The target was a plasmid stabilization protein from the Parcubacteria group, possibly a single domain of it.

Target sequence: MNVQYREKALAQLLKLSLTERKRILDKIDFFAEQEQPLDFAKRLTGHESYRFRIGNYRAIFDIEEGEIVVLLVVKREGAYRNL

Starting antibody Fv, numbered sequentially along its heavy (H:) and light (L:) chains: VH: QVQLVQSGAEVKKPGSSVKVSCKASGYKFTSNPNHWVRQAPGQGLEWIGYIRSKFLLYEYNQKFKDKATITADESTNTAYMELSSLRSEDTAVYYCARLRNRRSYWGQGTLVTVSS VL: DIQMTQSPSTLSASVGDRVTITCSASSSSERYHWYQQKPGKAPKLLIYTKQPESSGVPARFSGSGSGTEFTLTISSLQPDDFATYYCHQRTFFPLTFGQGTKVEVK

Predicted starting complex, target first:
């Protein structure tokens, strides 16, 4: 499954260290290439979006036209505030 | 379909440079890792480096750090690798590749021959 | 750098044979891959990590092992399987390949 990144998610990733940025991107790629990527995700309570858990980070995403669209990449304490 | 198409073979003199292109279709090149691998005649595979330019991620094998420069052009969905100060030891087939987890896609290879 | 050493360097086999290729790494990694390459062609991924399943790969190909030792097995060699095989690691930079194992017709 292809992955796209919205401008806000891109900006959040670019603020991270190179090591964390690479780790998060590699993990999202790993999930996206599984037979059923949503098996690795949870739906946000009261929202249509999903999340991947990546260590202390969350990648918030939607499914649009069969693609994963990453909206946010945030630490777990703030995951829901920016929707 | 994901496809990588490389520029044609090159014959170069020692001391010159060469720039190999790799055009991607079926995905956005700058959002994905782009790897370069070489294979000298009768030899194994050597990783040169990679770029994921949208995210400012890159890494070079120390062996090629002063030899190769990897760039990408989003407008043409094309990656480039430039080899400088060519020597006969740089004669090889050069591959571009998308080396993702369970799927990898390779260009057809570009033979660079360095001879006097 | 993680050095990867394949054994044997060349292997002569007949159609129907069980073929085993080993790869020894200088440091432990949990993620090893296997590539197949035919003359004049780019490498093709056979085994992703220790998992035998890659899209479009025949079931006769399997990977196993742990720590520093990994094995590619072809359970019954077919005519299409005469090629050179490389082990590969992508866990640590620089990415490295084994020196290759050429499987030839006996």
């Amino acid at each position: 499954m292809n992955v796209q990144y919205r401008e806000k998610a891109l900006a959040q990733l670019l603020k991270l260290s190179l090591t964390e940025r690479k780790r998060i991107l590699d993990k999202i790629d790993f999930f996206a290439e599984q037979e059923q990527p949503l098996d690795f995700a949870k739906r946000l309570t009261g929202h249509e979006s999903y999340r991947f858990r990546i260590g202390n980070y969350r990648a918030i995403f939607d499914i649009e036209e069969g693609e994963i669209v990453v909206l946010l990449v945030v630490k777990r304490e703030g995951a829901y505030r920016n929707l | 379909q994901v496809q990588l198409v490389q520029s044609g073979a090159e014959v170069k003199k020692p001391g010159s440079s060469v720039k190999v292109s790799c055009k991607a279709s079926g995905y956005k090149f700058t959002s994905n890792p782009n790897h370069w691998v070489r294979q000298a005649p009768g030899q194994g595979l050597e990783w040169i480096g990679y770029i994921r330019s949208k995210f400012l991620l890159y890494e070079y094998n120390q062996k090629f750090k002063d030899k190769a420069t990897i760039t990408a052009d989003e407008s043409t969905n094309t990656a480039y690798m430039e080899l400088s100060s060519l020597r006969s030891e740089d004669t090889a087939v050069y591959y571009c590749a998308r080396l993702r987890n369970r799927r990898s896609y390779w260009g057809q290879g570009t033979l660079v021959t360095v001879s006097s | 750098d993680i050095q990867m050493t394949q054994s044997p360097s060349t292997l002569s086999a007949s159609v129907g044979d069980r073929v085993t290729i080993t790869c020894s790494a200088s440091s432990s990694s949990e993620r090893y891959h296997w590539y197949q390459q035919k003359p004049g062609k780019a490498p093709k991924l056979l085994i992703y990590t220790k998992q035998p399943e890659s899209s479009g790969v025949p079931a006769r190909f399997s990977g196993s092992g742990s720590g520093t030792e990994f094995t590619l097995t072809i359970s019954s060699l077919q005519p299409d399987d005469f090629a050179t095989y490389y082990c590969h690691q992508r866990t640590f930079f620089p990415l490295t390949f084994g020196q290759g194992t050429k499987v030839e017709v006996k």

All structures and outcomes here are computed predictions, and none has been tested by experiment.

## Mutant 1

The mutation was F to Q at position H:55, in CDR-H2. The phenylalanine lay against target Y5, L10, L13 and L25, with a backbone hydrogen bond to R21. The mutant ranked far lower than the starting design and was dropped. It had no reliable placement, probably because a polar amide suits this hydrophobic patch poorly.

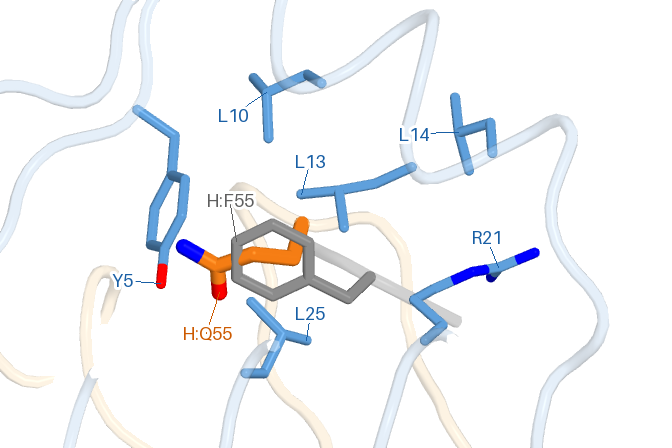
F to Q at H:55 is shown by target Y5, L10, L13 and L25, with the old side chain gray, the new one orange and target residues blue. The close-ups each come from a single predicted structure, whose polar contacts are dashed; the discussion ignores those that don't recur across predictions.

## Mutant 2

The same phenylalanine was enlarged, F to W at position H:55. This was predicted to impair binding severely and was not kept. The binding mode became uncertain, suggesting that the patch needs a particular shape as well as hydrophobicity.

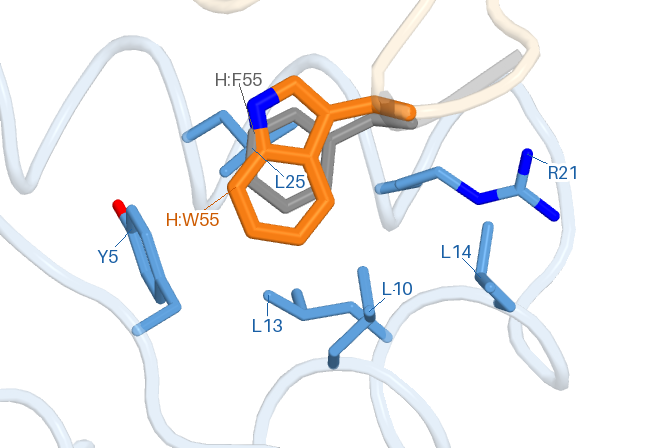
F to W at H:55 is shown among target Y5, L10, L13 and L25.

## Mutant 3

F to L at position H:55, on that patch, was paired with R to H at position H:98, a CDR-H3 residue without steady target contact. The pair ranked far worse and was discarded. No dependable complex emerged. Leucine may fill the patch less well, but the histidine could also be responsible.

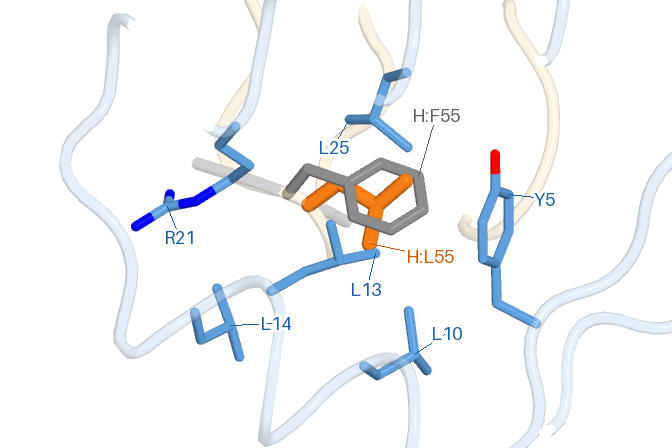
F to L at H:55 is shown among target Y5, L10, L13 and L25.

## Mutant 4

R to Y at position H:52 came with L to F at position H:56. The arginine had rested on target L25 and formed a salt bridge with D29, while the leucine touched L14. Together they were predicted to destabilize the complex greatly, and neither was kept. The placement was unreliable, perhaps through lost charge pairing, added bulk or both.

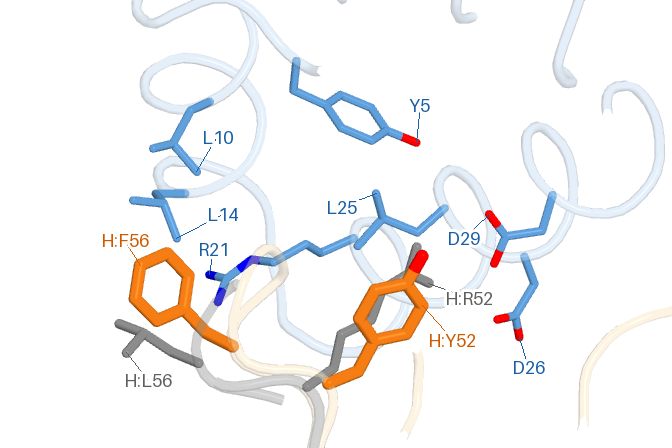
R to Y at H:52 and L to F at H:56 are overlaid on the earlier pose, near target L14, L25 and D29.

## Mutant 5

L to D at position H:57 replaced a leucine lying against target L18, R21 and K22. The mutant ranked lower and was set aside. Its orientation was uncertain. Despite the nearby positive charges, this position may depend on nonpolar contact with the stems of those side chains.

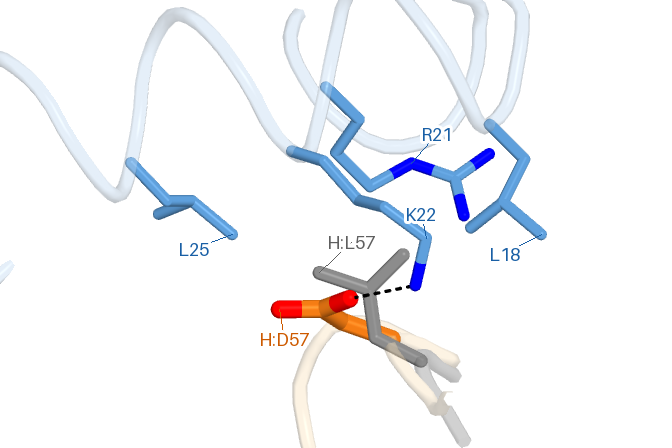
L to D at H:57 is shown beside target L18, R21 and K22.

## Mutant 6

The same leucine became aromatic, L to F at position H:57. Binding was predicted to be greatly impaired, so leucine stayed. The antibody could not be placed with confidence, possibly because a rigid ring fits poorly against the target helix.

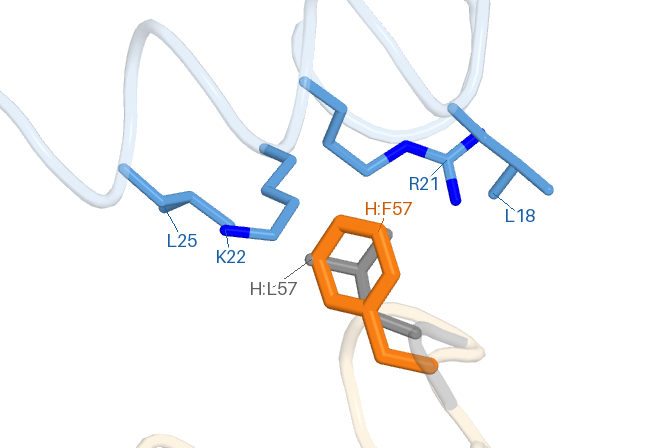
F replaces L at H:57 beside target L18, R21 and K22.

## Mutant 7

R to F at position H:100, in CDR-H3, replaced an arginine that lay against target E33 and formed a salt bridge with it. The mutant ranked higher and became the working design. Phenylalanine kept the packing on E33 without the charge pair. An exposed salt bridge can be worth little, and covering the glutamate's carbon stem may have mattered more.

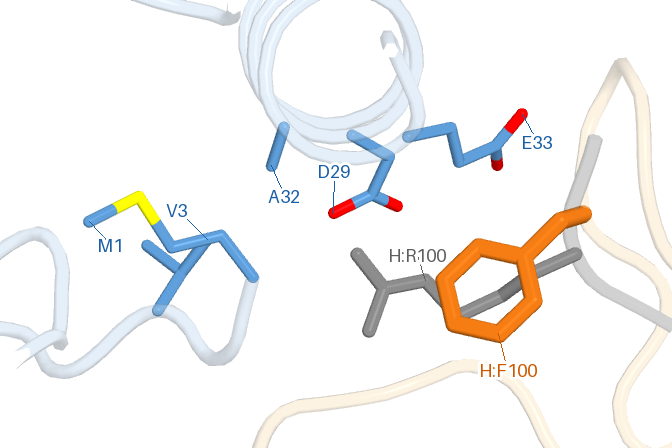
R to F at H:100 is shown near target D29, A32 and E33.

## Mutant 8

The mutation was R to Y at position H:98, where the arginine only grazed target D29. It ranked far below the working design and was rejected. Tyrosine made no steady target contact, although H:N101 and H:R103 gained contacts with E33. These changes do not explain the drop, and the arginine may have supported the loop's shape.

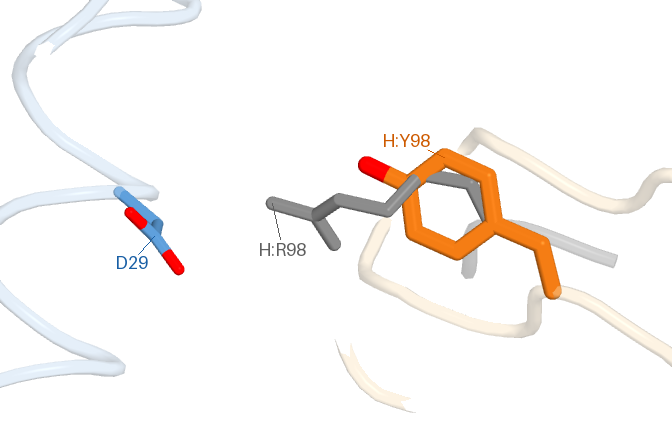
R to Y at H:98 is shown near target D29.

## Mutant 9

L to K at position H:56 and F to Y at position H:100 altered residues touching target L14 and E33, respectively. A large destabilization of the complex was predicted, and both were dropped. No trustworthy arrangement was found. A charge against L14 is a plausible cause, though the added hydroxyl was not tested separately.

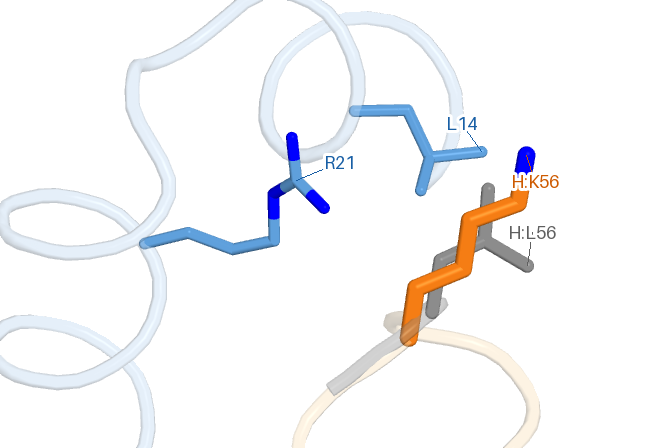
L to K at H:56 is shown near target L14 and R21.

## Mutant 10

S to Q at position H:31, in CDR-H1, lengthened a residue with no steady target contact. This was predicted to improve binding and joined the working design. Glutamine packed against target Y5 and hydrogen-bonded to its backbone, probably because it could reach a strand that serine could not. H:K28 gained contact with Q4 and H:R102 with E33 and E35, while H:L57 eased away from L18 and R21.

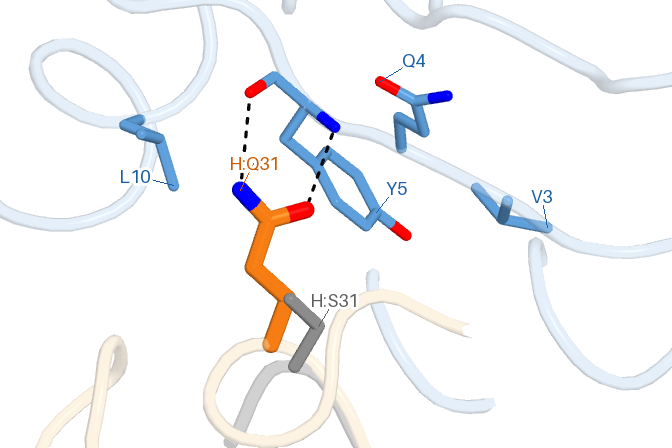
S to Q at H:31 is shown beside target V3, Q4 and Y5.

## Mutant 11

P to K at position H:33 changed another CDR-H1 residue lacking steady target contact. The mutant ranked better and became the working design. Lysine formed a salt bridge with target D26, and complementing this acidic stretch of helix likely helped. Elsewhere, H:E59 reached K22, H:R98 hydrogen-bonded to N2 and H:F100 met D29, while H:R102 lost its packing on E33.

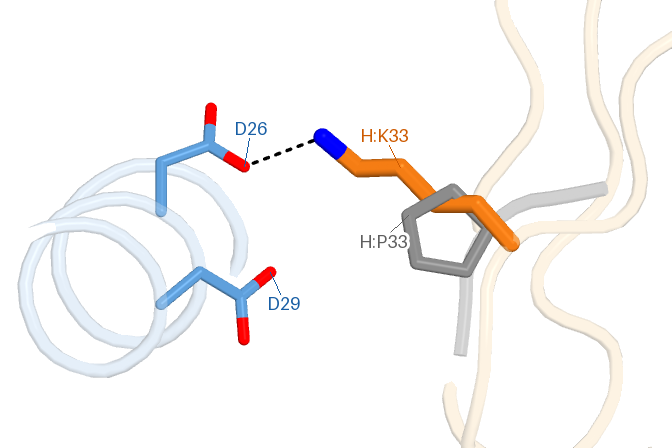
P to K at H:33 is shown near target D26 and D29.

## Mutant 12

L to S at position H:57 was combined with E to Y at position H:59. The leucine was touching target K22 and, once more, R21, and the glutamate lay against K22. The pair was predicted to impair binding and was not retained. Serine contacted only K22, which tyrosine merely brushed, although the H:Y58 backbone gained a hydrogen bond to it. Reduced nonpolar surface or the lost negative charge could account for the result.

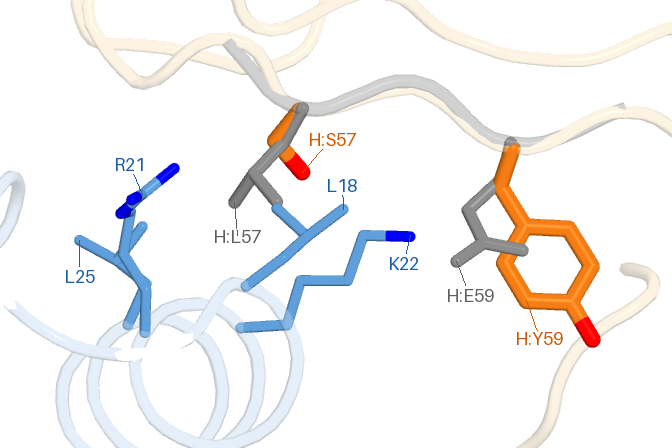
L to S at H:57 and E to Y at H:59 are shown near target R21 and K22.

## Mutant 13

F to G at position H:55 removed the ring lying against target Y5, L10, L13, R21 and L25. The mutant ranked far lower, and phenylalanine stayed. No binding mode was well supported, consistent with the ring anchoring the loop on this patch.

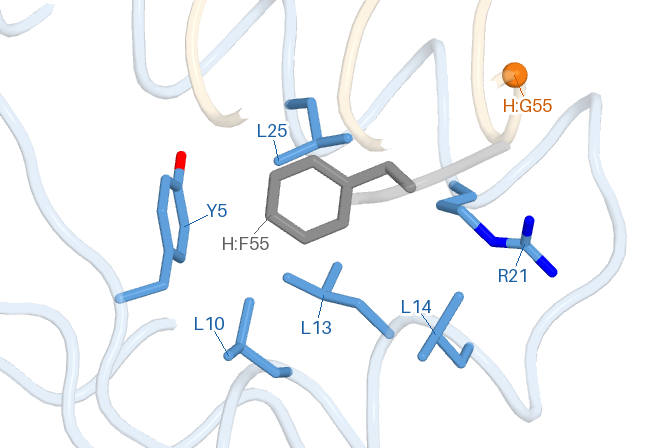
F to G at H:55 is overlaid on the earlier pose, among target Y5, L10, L13, R21 and L25.

## Mutant 14

L to G at position H:57 came with N to I at position H:101. The leucine had touched target R21 and K22, and the asparagine made a backbone hydrogen bond to E33. The complex was predicted to be strongly destabilized, so both were discarded. The placement was doubtful. Glycine removes packing and branched isoleucine might distort CDR-H3, but their effects could not be separated.

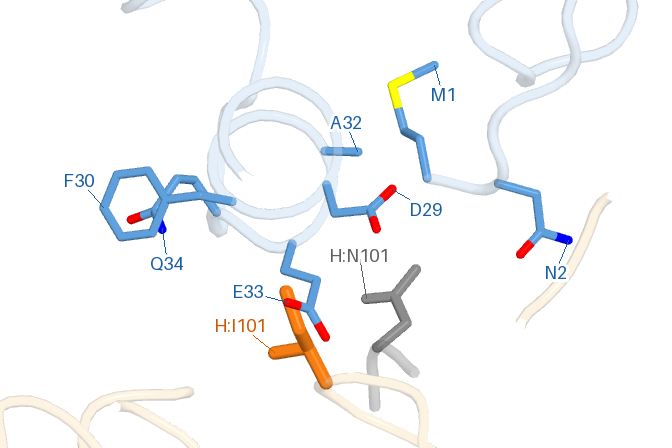
N to I at H:101 is overlaid on the earlier pose, near target F30, E33 and Q34.

## Mutant 15

L to I at position H:57 was paired with E to D at position H:59. Both old residues touched target K22, and the leucine also met R21. The mutant ranked higher, and both mutations entered the working design. Isoleucine rested on K22, aspartate packed against it and formed a salt bridge, and H:K33 gained a salt bridge with D29. Better charge pairing probably contributed, although neither mutation was tested alone.

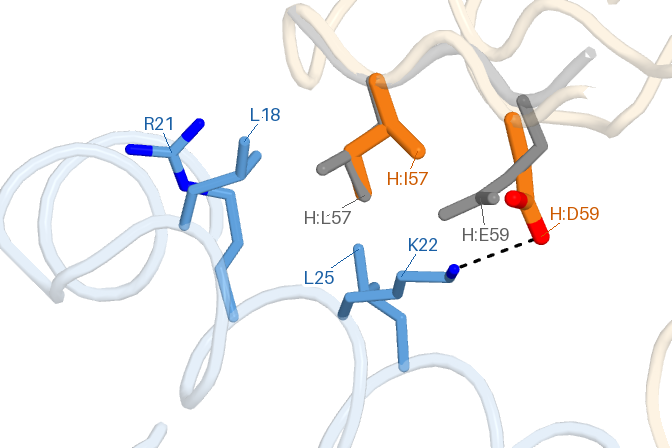
L to I at H:57 and E to D at H:59 are shown near target R21 and K22.

## Mutant 16

Q to D at position H:31 and F to W at position H:55 replaced the glutamine bonded to the target's Y5 backbone and the ring on the hydrophobic patch. The pair ranked far worse and was dropped. Its docking was unreliable. Tryptophan alone had done similar damage earlier, so little could be learned about the aspartate.

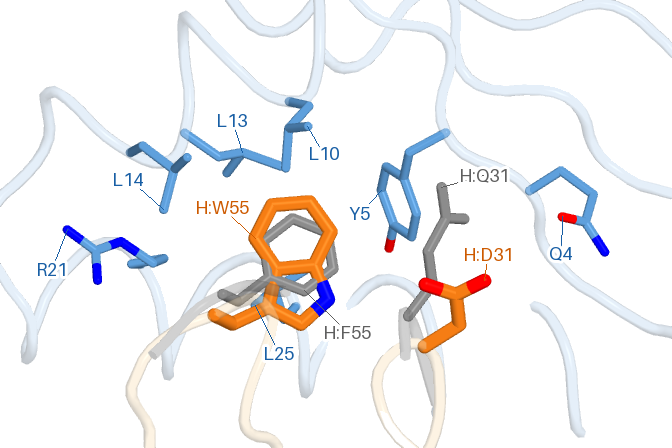
F to W at H:55 and Q to D at H:31 are shown near target Y5, L10, L13 and L25.

## Mutant 17

R to Y at position H:52 was made alone, replacing the arginine that lay on target L25 and paired with D29. The prediction was for severely impaired binding, and arginine was retained. Tyrosine lost those contacts and only skimmed Y5, while H:I57 gained contact with R21. The site appears to need a long, positive side chain that crosses L25 to reach D29.

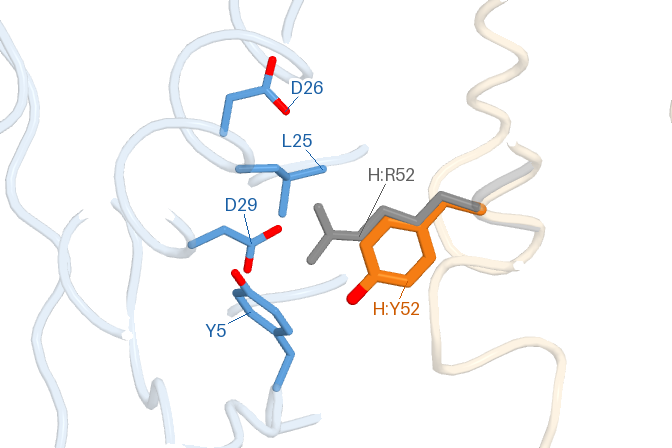
R to Y at H:52 is shown near target Y5, L25 and D29.

## Mutant 18

D to Y at position H:59 replaced the aspartate salt-bridged to target K22. The mutant ranked far lower and was not adopted. Tyrosine still touched K22, but the charge pair was gone, as were the H:K33 bridge to D29 and the H:F55 packing on R21. L:R31 traded a hydrogen bond to the E33 backbone for a salt bridge with that residue. Packing on K22 seemingly could not substitute for pairing with its charge.

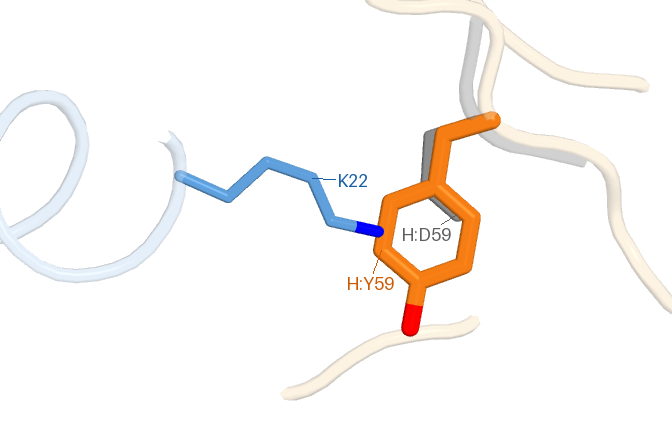
D to Y at H:59 is shown beside target K22.

## What the predictions favored

Mutant 15 was the best design overall, ranking far above the start with a confidently predicted interface. It carried H:Q31, H:K33, H:I57, H:D59 and H:F100.

Final sequence: VH: QVQLVQSGAEVKKPGSSVKVSCKASGYKFTQNKNHWVRQAPGQGLEWIGYIRSKFLIYDYNQKFKDKATITADESTNTAYMELSSLRSEDTAVYYCARLFNRRSYWGQGTLVTVSS VL: DIQMTQSPSTLSASVGDRVTITCSASSSSERYHWYQQKPGKAPKLLIYTKQPESSGVPARFSGSGSGTEFTLTISSLQPDDFATYYCHQRTFFPLTFGQGTKVEVK

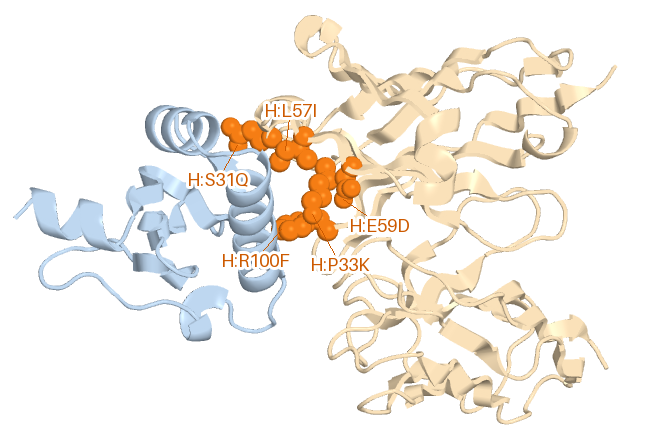
The final complex is shown with the target pale blue, the binder pale orange and side chains that differ from the start as orange spheres.

The predictions favored phenylalanine at H:55 on the hydrophobic patch of target Y5, L10, L13 and L25, with H:L56 beside it on L14. Around this anchor, they favored matched charges: H:R52 and H:K33 facing the acidic D26 and D29, and H:D59 facing K22, alongside an aliphatic residue at H:57.

At the edges, glutamine at H:31 reached the target's Y5 backbone, and phenylalanine at H:100 covered D29 and E33. H:N101 and the unmutated L:R31, L:Y48 and L:R90 also engaged E33. Arginine was preferred at H:98, despite its limited contact with the target.

The changes to avoid, on these predictions, were smaller, larger or polar replacements at H:55, aspartate or phenylalanine at H:57, and tyrosine at H:52, H:59 or H:98. Mutations at H:56 and H:101 appeared only in pairs that ranked far lower, so their individual effects remained unknown.